User: How does a nanobody grip a surface where greasy side chains lie among charged and polar ones? My target is a YopX protein domain-containing protein.

Target sequence: MIKFRAWNKENESYLYDVQDTYDTNESCFGDFLLDNERYAVEQFTGLTDVNGKDIYEGDIVQYSDQFYEHSMGGVTDLETEYIGIVIKSNWSLGILINRISHTDAHINHYNAKEFVPFCEFDDPESDVLLKGNVHENPELLEEG

Starting nanobody: EVQLVESGGGLVQAGGSLRLSCVASGITNRLEYMAWYRQPPGNERDWVATIILDVTLYADSVKGRFTVSRDNAKNTLYLQMNSLEPEDTATYYCWDYQSSIWGQGTLVTVSS

The two are predicted to dock like this:
């Protein structure tokens, strides 16, 4: 599904489904794209989070990465949690890792400032939790 | 073709200020996903600051001293550097996450 939302910088609010806009003060979708002083246009990723919420470019997400260690004593489940921002890089939507928010693993798959395309995750809709977005929740990107 | 050109580097005394510019051409996303990195002499590139949409993020070593901004009408990303220290000596690069390209860099030397 191809759809977009626009952050209105004047009203500090979102408009959804702006790809279908006709017969308004904005006229059409192209007007949202051209007026970068007023709007930030953000693309739907095609994915939903663990709770079924749509994930868009500009969203802040938590990604949970699981590890299994094998030893003579059995298998231990380990976890690393990341906070990241959904961005577009080289025509791919994915997560720009902001930081590790929790880990009990000895190694981590990803580092801060690394971009990971969604296609590299096995099942992103099971491991991604929507936390907010960069416009309304910028505090989520600061460490504590 | 996307190109980034940094400028504004030079020699400055400790405690001084510089403003770096990164002029972009060919970028269609209005500088939405940009960063500054630096490479100290003989070391690897280190992250300095990132701007994503309306949000700016900074490395701990530069918080409170450096400010990222952009001017979309001029396709220019800025790095305002205040209270410079000798440890800030490096070649500074701008980076575009969307196209995965680097600029050529601009040298900043902070003398004690």
């Amino acid at each position: 599904m191809i759809k977009f939302r626009a952050w209105n910088k004047e009203n500090e609010s979102y408009l959804y489904d702006v790809q279908d806009t006709y017969d308004t003060n904005e006229s059409c979708f192209g007007d949202f794209l051209l007026d970068n002083e007023r709007y930030a246009v953000e693309q739907f990723t095609g994915l939903t989070d663990v709770n079924g919420k749509d994930i868009y470019e500009g969203d802040i997400v938590q990604y949970s990465d699981q590890f299994y260690e094998h030893s003579m004593g059995g298998v231990t489940d380990l976890e690393t949690e990341y906070i990241g921002i959904v961005i577009k890089s080289n025509w791919s939507l994915g997560i720009l890792i902001n930081r590790i928010s929790h880990t009990d693993a000895h190694i981590n798959h990803y580092n801060a400032k690394e971009f990971v395309p969604f296609c590299e995750f096995d099942d992103p809709e099971s491991d991604v939790l929507l936390k907010g977005n960069v416009h309304e929740n910028p505090e989520l990107l600061e460490e504590g | 073709e996307v190109q980034l050109v940094e400028s504004g580097g030079g020699l400055v005394q400790a405690g001084g200020s510089l403003r770096l510019s990164c002029v972009a051409s060919g970028i269609t996303n209005r500088l939405e996903y940009m960063a500054w990195y630096r490479q100290p002499p003989g070391n690897e590139r280190d992250w300095v600051a990132t701007i994503i949409l309306d949000v700016t993020l900074y490395a701990d070593s530069v918080k409170g001293r450096f400010t990222v901004s952009r001017d979309n009408a001029k396709n220019t990303l800025y790095l305002q550097m205040n209270s410079l220290e000798p440890e800030d000596t490096a070649t500074y690069y701008c980076w575009d996450y969307q196209s995965s390209i680097w600029g050529q860099g601009t040298l900043v030397t902070v003398s004690s």

Model: It has to cover the hydrophobic groups while leaving the polar ones with partners. At the start, binder Y33 in CDR1 hydrogen-bonds to target E57 and rests on I87. CDR2 meets target I85, L96, V134, H135, P138 and L141, while CDR3 lies along I87, S89, N90 and L96. Numbering runs sequentially along each chain, without an antibody scheme. All structures and outcomes here are computed predictions, not assay results.

User: Does Y97V enhance binding?

Model: No, predicted binding falls. This CDR3 valine still touches target I87 and L96 but loses the tyrosine's backbone hydrogen bond to S89. New contacts elsewhere, including a salt bridge from binder K63 to target E142, do not compensate. The starting design remains the parent, meaning the best so far.

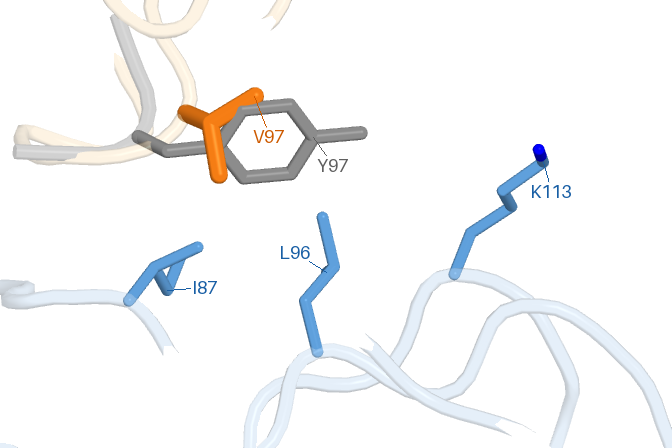
Y97V beside target I87, L96 and K113, with the old side chain gray, the new one orange and target residues blue. Dashes in these pictures mark polar contacts in a single prediction; the text follows the consensus of the predictions, so the two can differ.

User: Is D54S likely to reinforce the interaction?

Model: No, it is predicted to stay about the same. In CDR2, aspartate only grazes target K9 and H135, and serine only grazes V134 and H135. The parent stays.

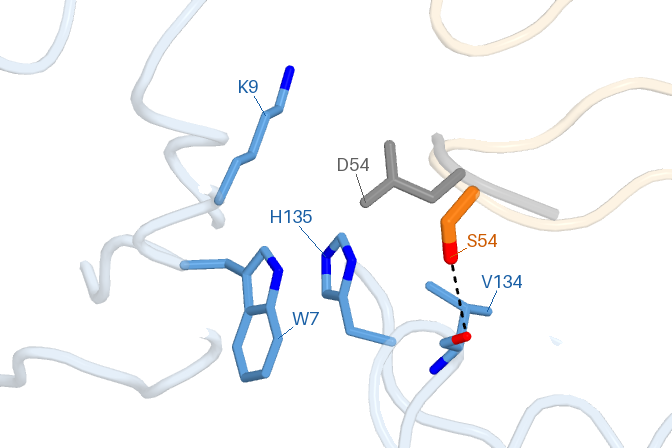
D54S with target W7, K9, V134 and H135.

User: In short, what is the expected effect of S99E?

Model: Essentially none is expected. Either side chain at this CDR3 position hardly reaches target N90, so the added charge seems to find no partner. The swap is dropped.

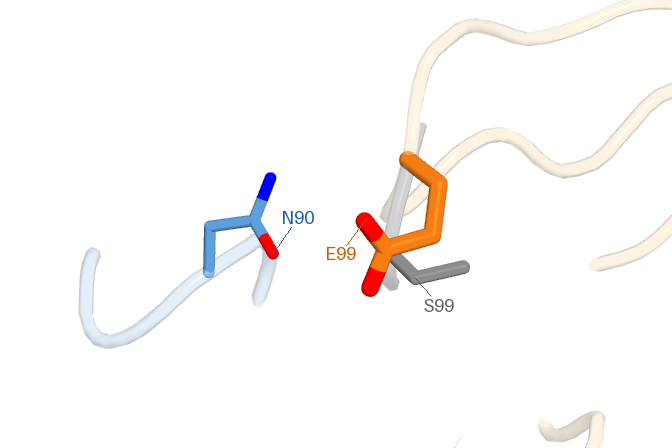
S99E near target N90.

User: If built, would Y97K beat the parent?

Model: Probably not; its predicted binding falls short. The mutant cannot be placed reliably on the target. A charged tip plausibly suits target I87 and L96 less than an aromatic ring does.

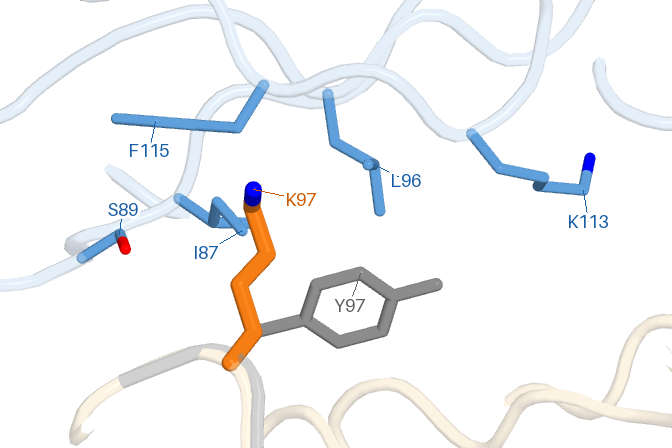
Y97K laid onto the parent's pose, with target I87, S89, L96, K113 and F115.

User: Would R30S/Y33W/I52L/Y97F be worth keeping?

Model: No, predicted binding declines sharply. In the parent, R30 hydrogen-bonds to the backbone of target L33, Y33 bonds to target E57, and I52 and Y97 cover hydrophobic strand residues. The mutant has no dependable pose, and no single swap can be blamed.

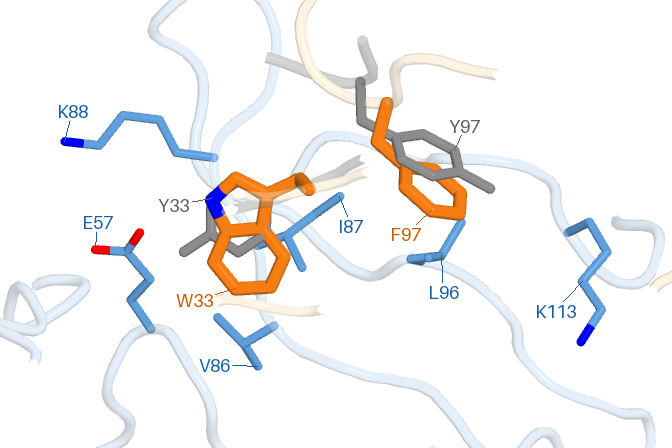
Y97F and Y33W with target E57, V86, I87, K88, L96 and K113.

User: Pick the word for Y97T: stronger or weaker?

Model: Much weaker, by prediction. Its placement is uncertain, but small, polar threonine is presumably a poor substitute for a ring spanning target I87 and L96.

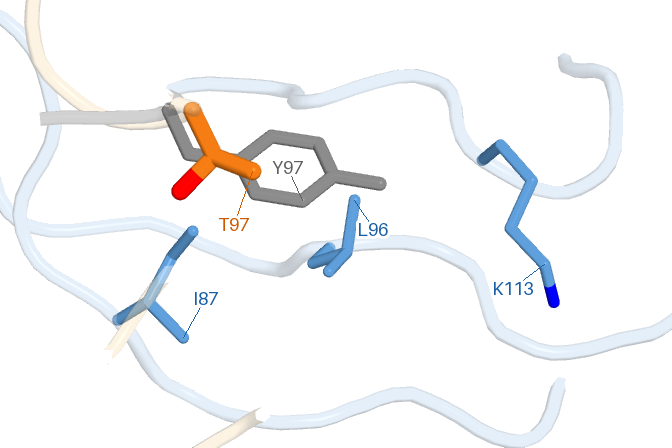
Y97T laid onto the parent's pose, with target I87, L96 and K113.

User: Does Y97L improve binding?

Model: No, it reduces modelled binding. Leucine keeps both the packing against target I87 and L96 and the backbone bond to S89, though binder S100 loses its hydrogen bond to target N90. Hydrophobicity alone seems insufficient here; tyrosine's size or shape may matter.

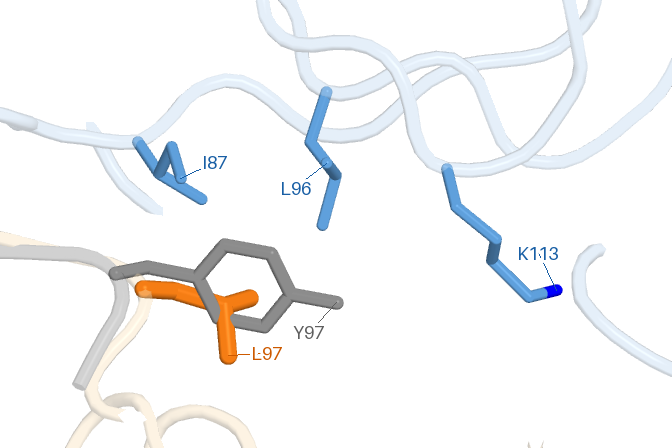
Y97L with target I87, L96 and K113.

User: Is L53D likely to strengthen the interaction?

Model: No, the prediction is about level, so the parent stays. This CDR2 leucine lies against target V134 and H135. Aspartate gives up V134 but hydrogen-bonds to H135 and forms a salt bridge with K9, apparently an even trade.

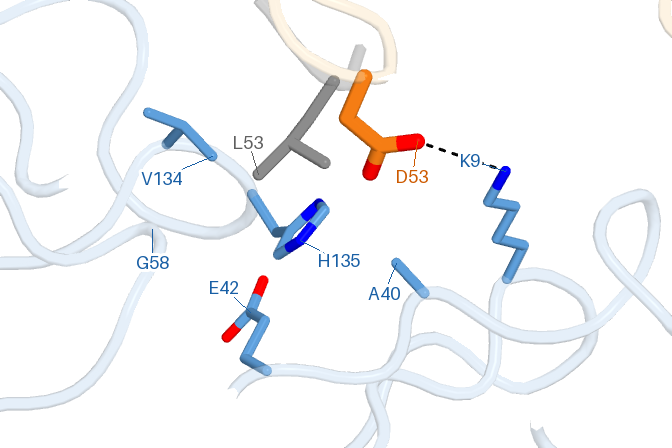
L53D among target K9, A40, E42, G58, V134 and H135.

User: Briefly, what should L53F do?

Model: It is expected to enhance binding. Phenylalanine keeps target H135 and exchanges V134 for the strand residues A40 and E42, while binder N72 gains contact with target N36. The broad ring probably covers surface that leucine cannot. This mutant becomes the parent.

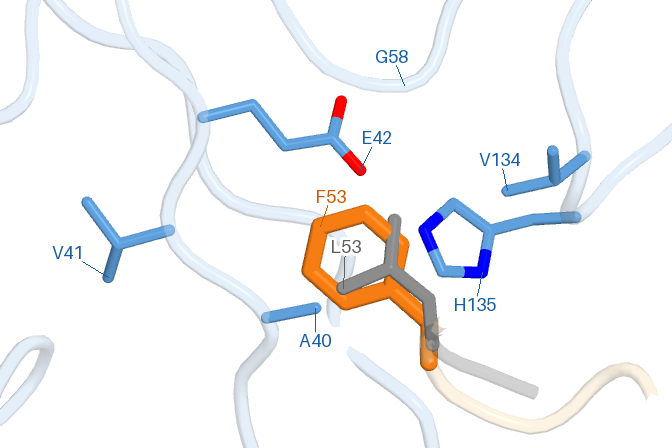
L53F among target A40, V41, E42, G58, V134 and H135.

User: Would N29Q/Y33W outdo this parent?

Model: Probably not; it is predicted to fall far short. In CDR1, position 29 goes from no steady contact to brushing target N36. Tryptophan lies on target E57, V86 and I87 but lacks tyrosine's hydrogen bond to E57. A salt bridge this parent makes from D54 to target K9 also disappears. These losses may contribute, though neither swap is isolated.

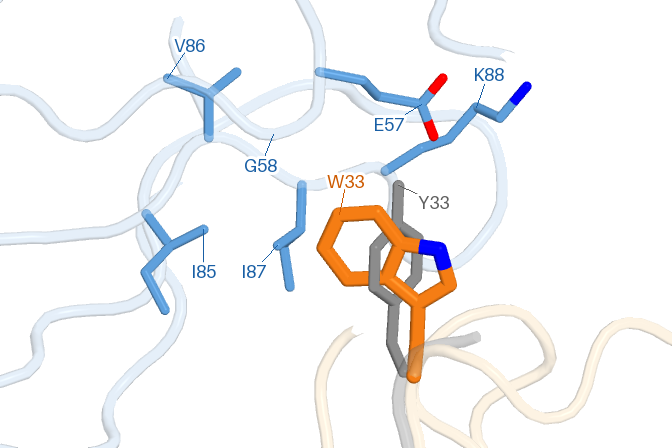
Y33W with target E57, G58, I85, V86, I87 and K88.

User: Is Q98D/S100P worth adopting?

Model: Yes, computed binding improves, and both CDR3 swaps carry forward. D98 retains glutamine's backbone-to-backbone hydrogen bond with target N90. P100 rests against N90, replacing serine's hydrogen bonds to target S89 and N90. Proline may stiffen the loop, but the contacts do not explain the gain, which belongs to the pair.

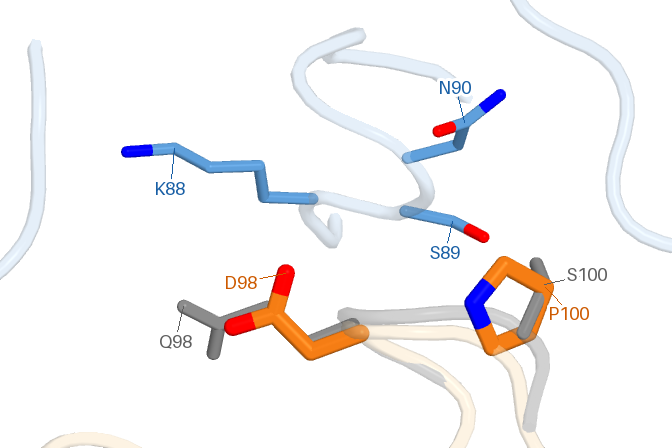
Q98D/S100P beside target K88, S89 and N90.

User: Stronger or weaker with R30G/D54S?

Model: Weaker, as predicted binding goes. In this parent, R30 forms a salt bridge with target E57, although near the like-charged K88, and D54 pairs with target K9. Glycine and serine only skim the surface, so the likely cost is losing those bridges with little in their place.

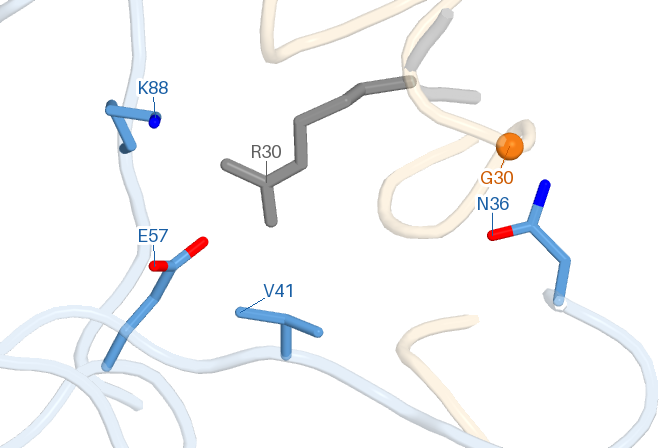
R30G with target N36, V41, E57 and K88.

User: Does R30Q/L57Y/Y97R/S99F enhance binding?

Model: No, predicted binding drops steeply, and no trustworthy pose emerges. The swaps remove the charge facing target E57, enlarge the residues beside L141 and N90, and put a charge where tyrosine covers I87 and L96. That last change echoes Y97K, but its share is unknown.

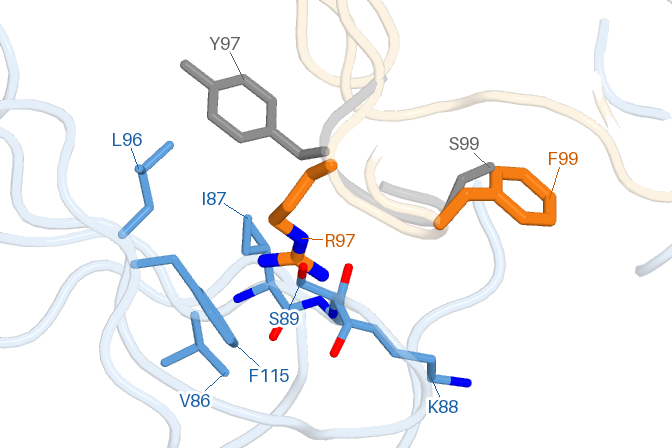
Y97R and S99F laid onto the parent's pose, with target V86, I87, K88, S89, L96 and F115.

User: Is I52L/D54S likely to reinforce binding?

Model: No, it is expected to leave binding much as it is. Leucine touches target I85 as isoleucine does, serine forfeits the bridge to target K9, and binder F53 trades target E42 for V134. That bridge appears dispensable. The parent stays.

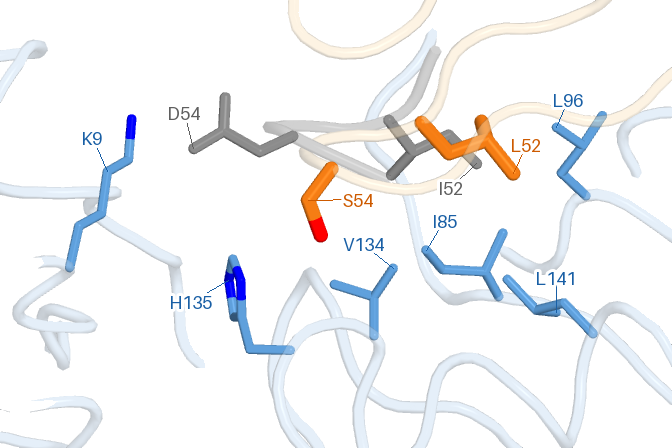
I52L/D54S with target K9, I85, L96, V134, H135 and L141.

User: What is the expected effect of Y33H/D54P/L57F/Y97I?

Model: It is expected to diminish binding greatly. The nanobody shifts: H33 lacks the bond to target E57, I97 keeps only target L96, and F53 leaves target A40, E42 and H135. New packing by P54 on target K9 and H135, and by F57 on target I85, does not make up for it. Responsibility cannot be divided among the swaps.

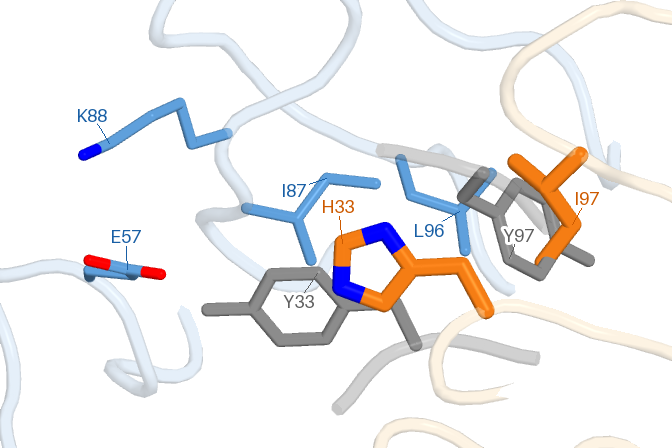
Y97I and Y33H with target E57, I87, K88 and L96.

User: If built, would R30G/E32N/I52A/D54S beat the parent?

Model: Most likely, yes; predicted binding improves, making it the new parent. G30 gives up the bridge to target E57, N32 loses a marginal touch on N36, and A52 retreats from I85. However, S54 replaces the bridge to target K9 with hydrogen bonds to H135 and the V134 backbone. Binder Y33 gains a bond to the backbone of target K88, and F53 reaches target E57 and G58. Smaller neighbours may let these rings settle closer. Since R30G/D54S alone loses ground, the combination seems to matter.

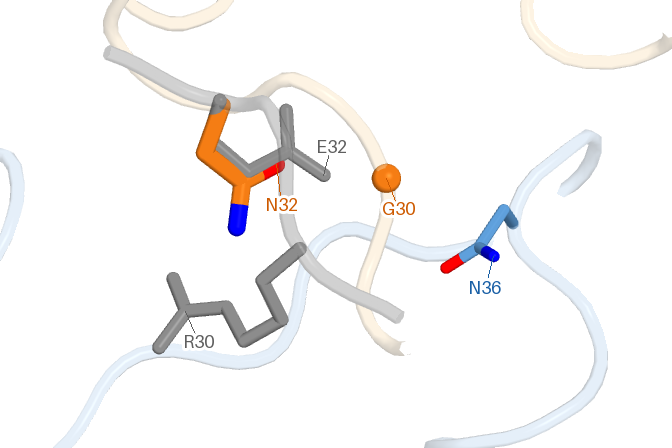
R30G and E32N near target N36, with the old binder laid onto the new pose.

User: Would Y33Q/V55L/D98E/S99H be worth keeping?

Model: No, modelled binding declines. Q33 keeps target I87 and the K88 backbone bond but loses E57. L55 covers target V134, P138 and L141 just as valine does, E98 adds a salt bridge to target K88, and H99 has no lasting contact. Losing tyrosine may outweigh the new bridge, though the swaps are not separated.

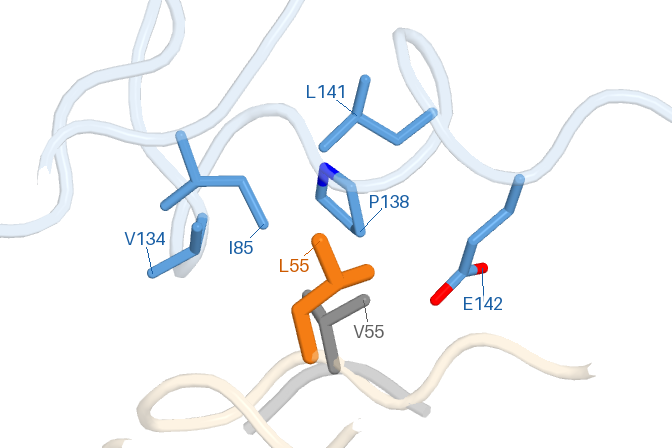
V55L with target I85, V134, P138, L141 and E142.

User: Which design is best overall?

Model: The one carrying R30G/E32N/I52A/L53F/D54S/Q98D/S100P, which is predicted to bind far better than the start.

Its sequence: EVQLVESGGGLVQAGGSLRLSCVASGITNGLNYMAWYRQPPGNERDWVATIAFSVTLYADSVKGRFTVSRDNAKNTLYLQMNSLEPEDTATYYCWDYDSPIWGQGTLVTVSS

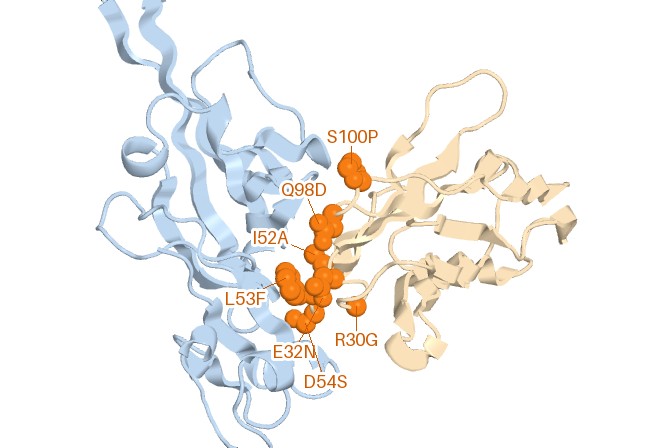
The final complex, with the target pale blue, the binder pale orange and side chains that differ from the start as orange spheres.

User: What does this target want from a binder?

Model: The predictions favor three aromatic anchors. Y97 covers target I87 and L96, and Y33 combines packing with hydrogen bonds to target E57 and the K88 backbone. F53, the only swap that improves predicted binding on its own, spreads across target A40, E42, E57, G58, V134 and H135.

Around them, the favored design has hydrophobic V55 against target V134, P138 and L141, framework W47 on target K113, and D98 and P100 holding target N90 through backbone bonding and packing. Small or neutral residues at binder positions 30, 32 and 52, with a hydrogen-bonding serine at 54, are favored as a set.

The predictions argue against aliphatic, small polar or positively charged residues at 97. They also caution against replacing Y33, although it is only ever changed alongside other swaps. Extra salt bridges bring no dependable gain; well-seated rings bordered by hydrogen bonds fare better.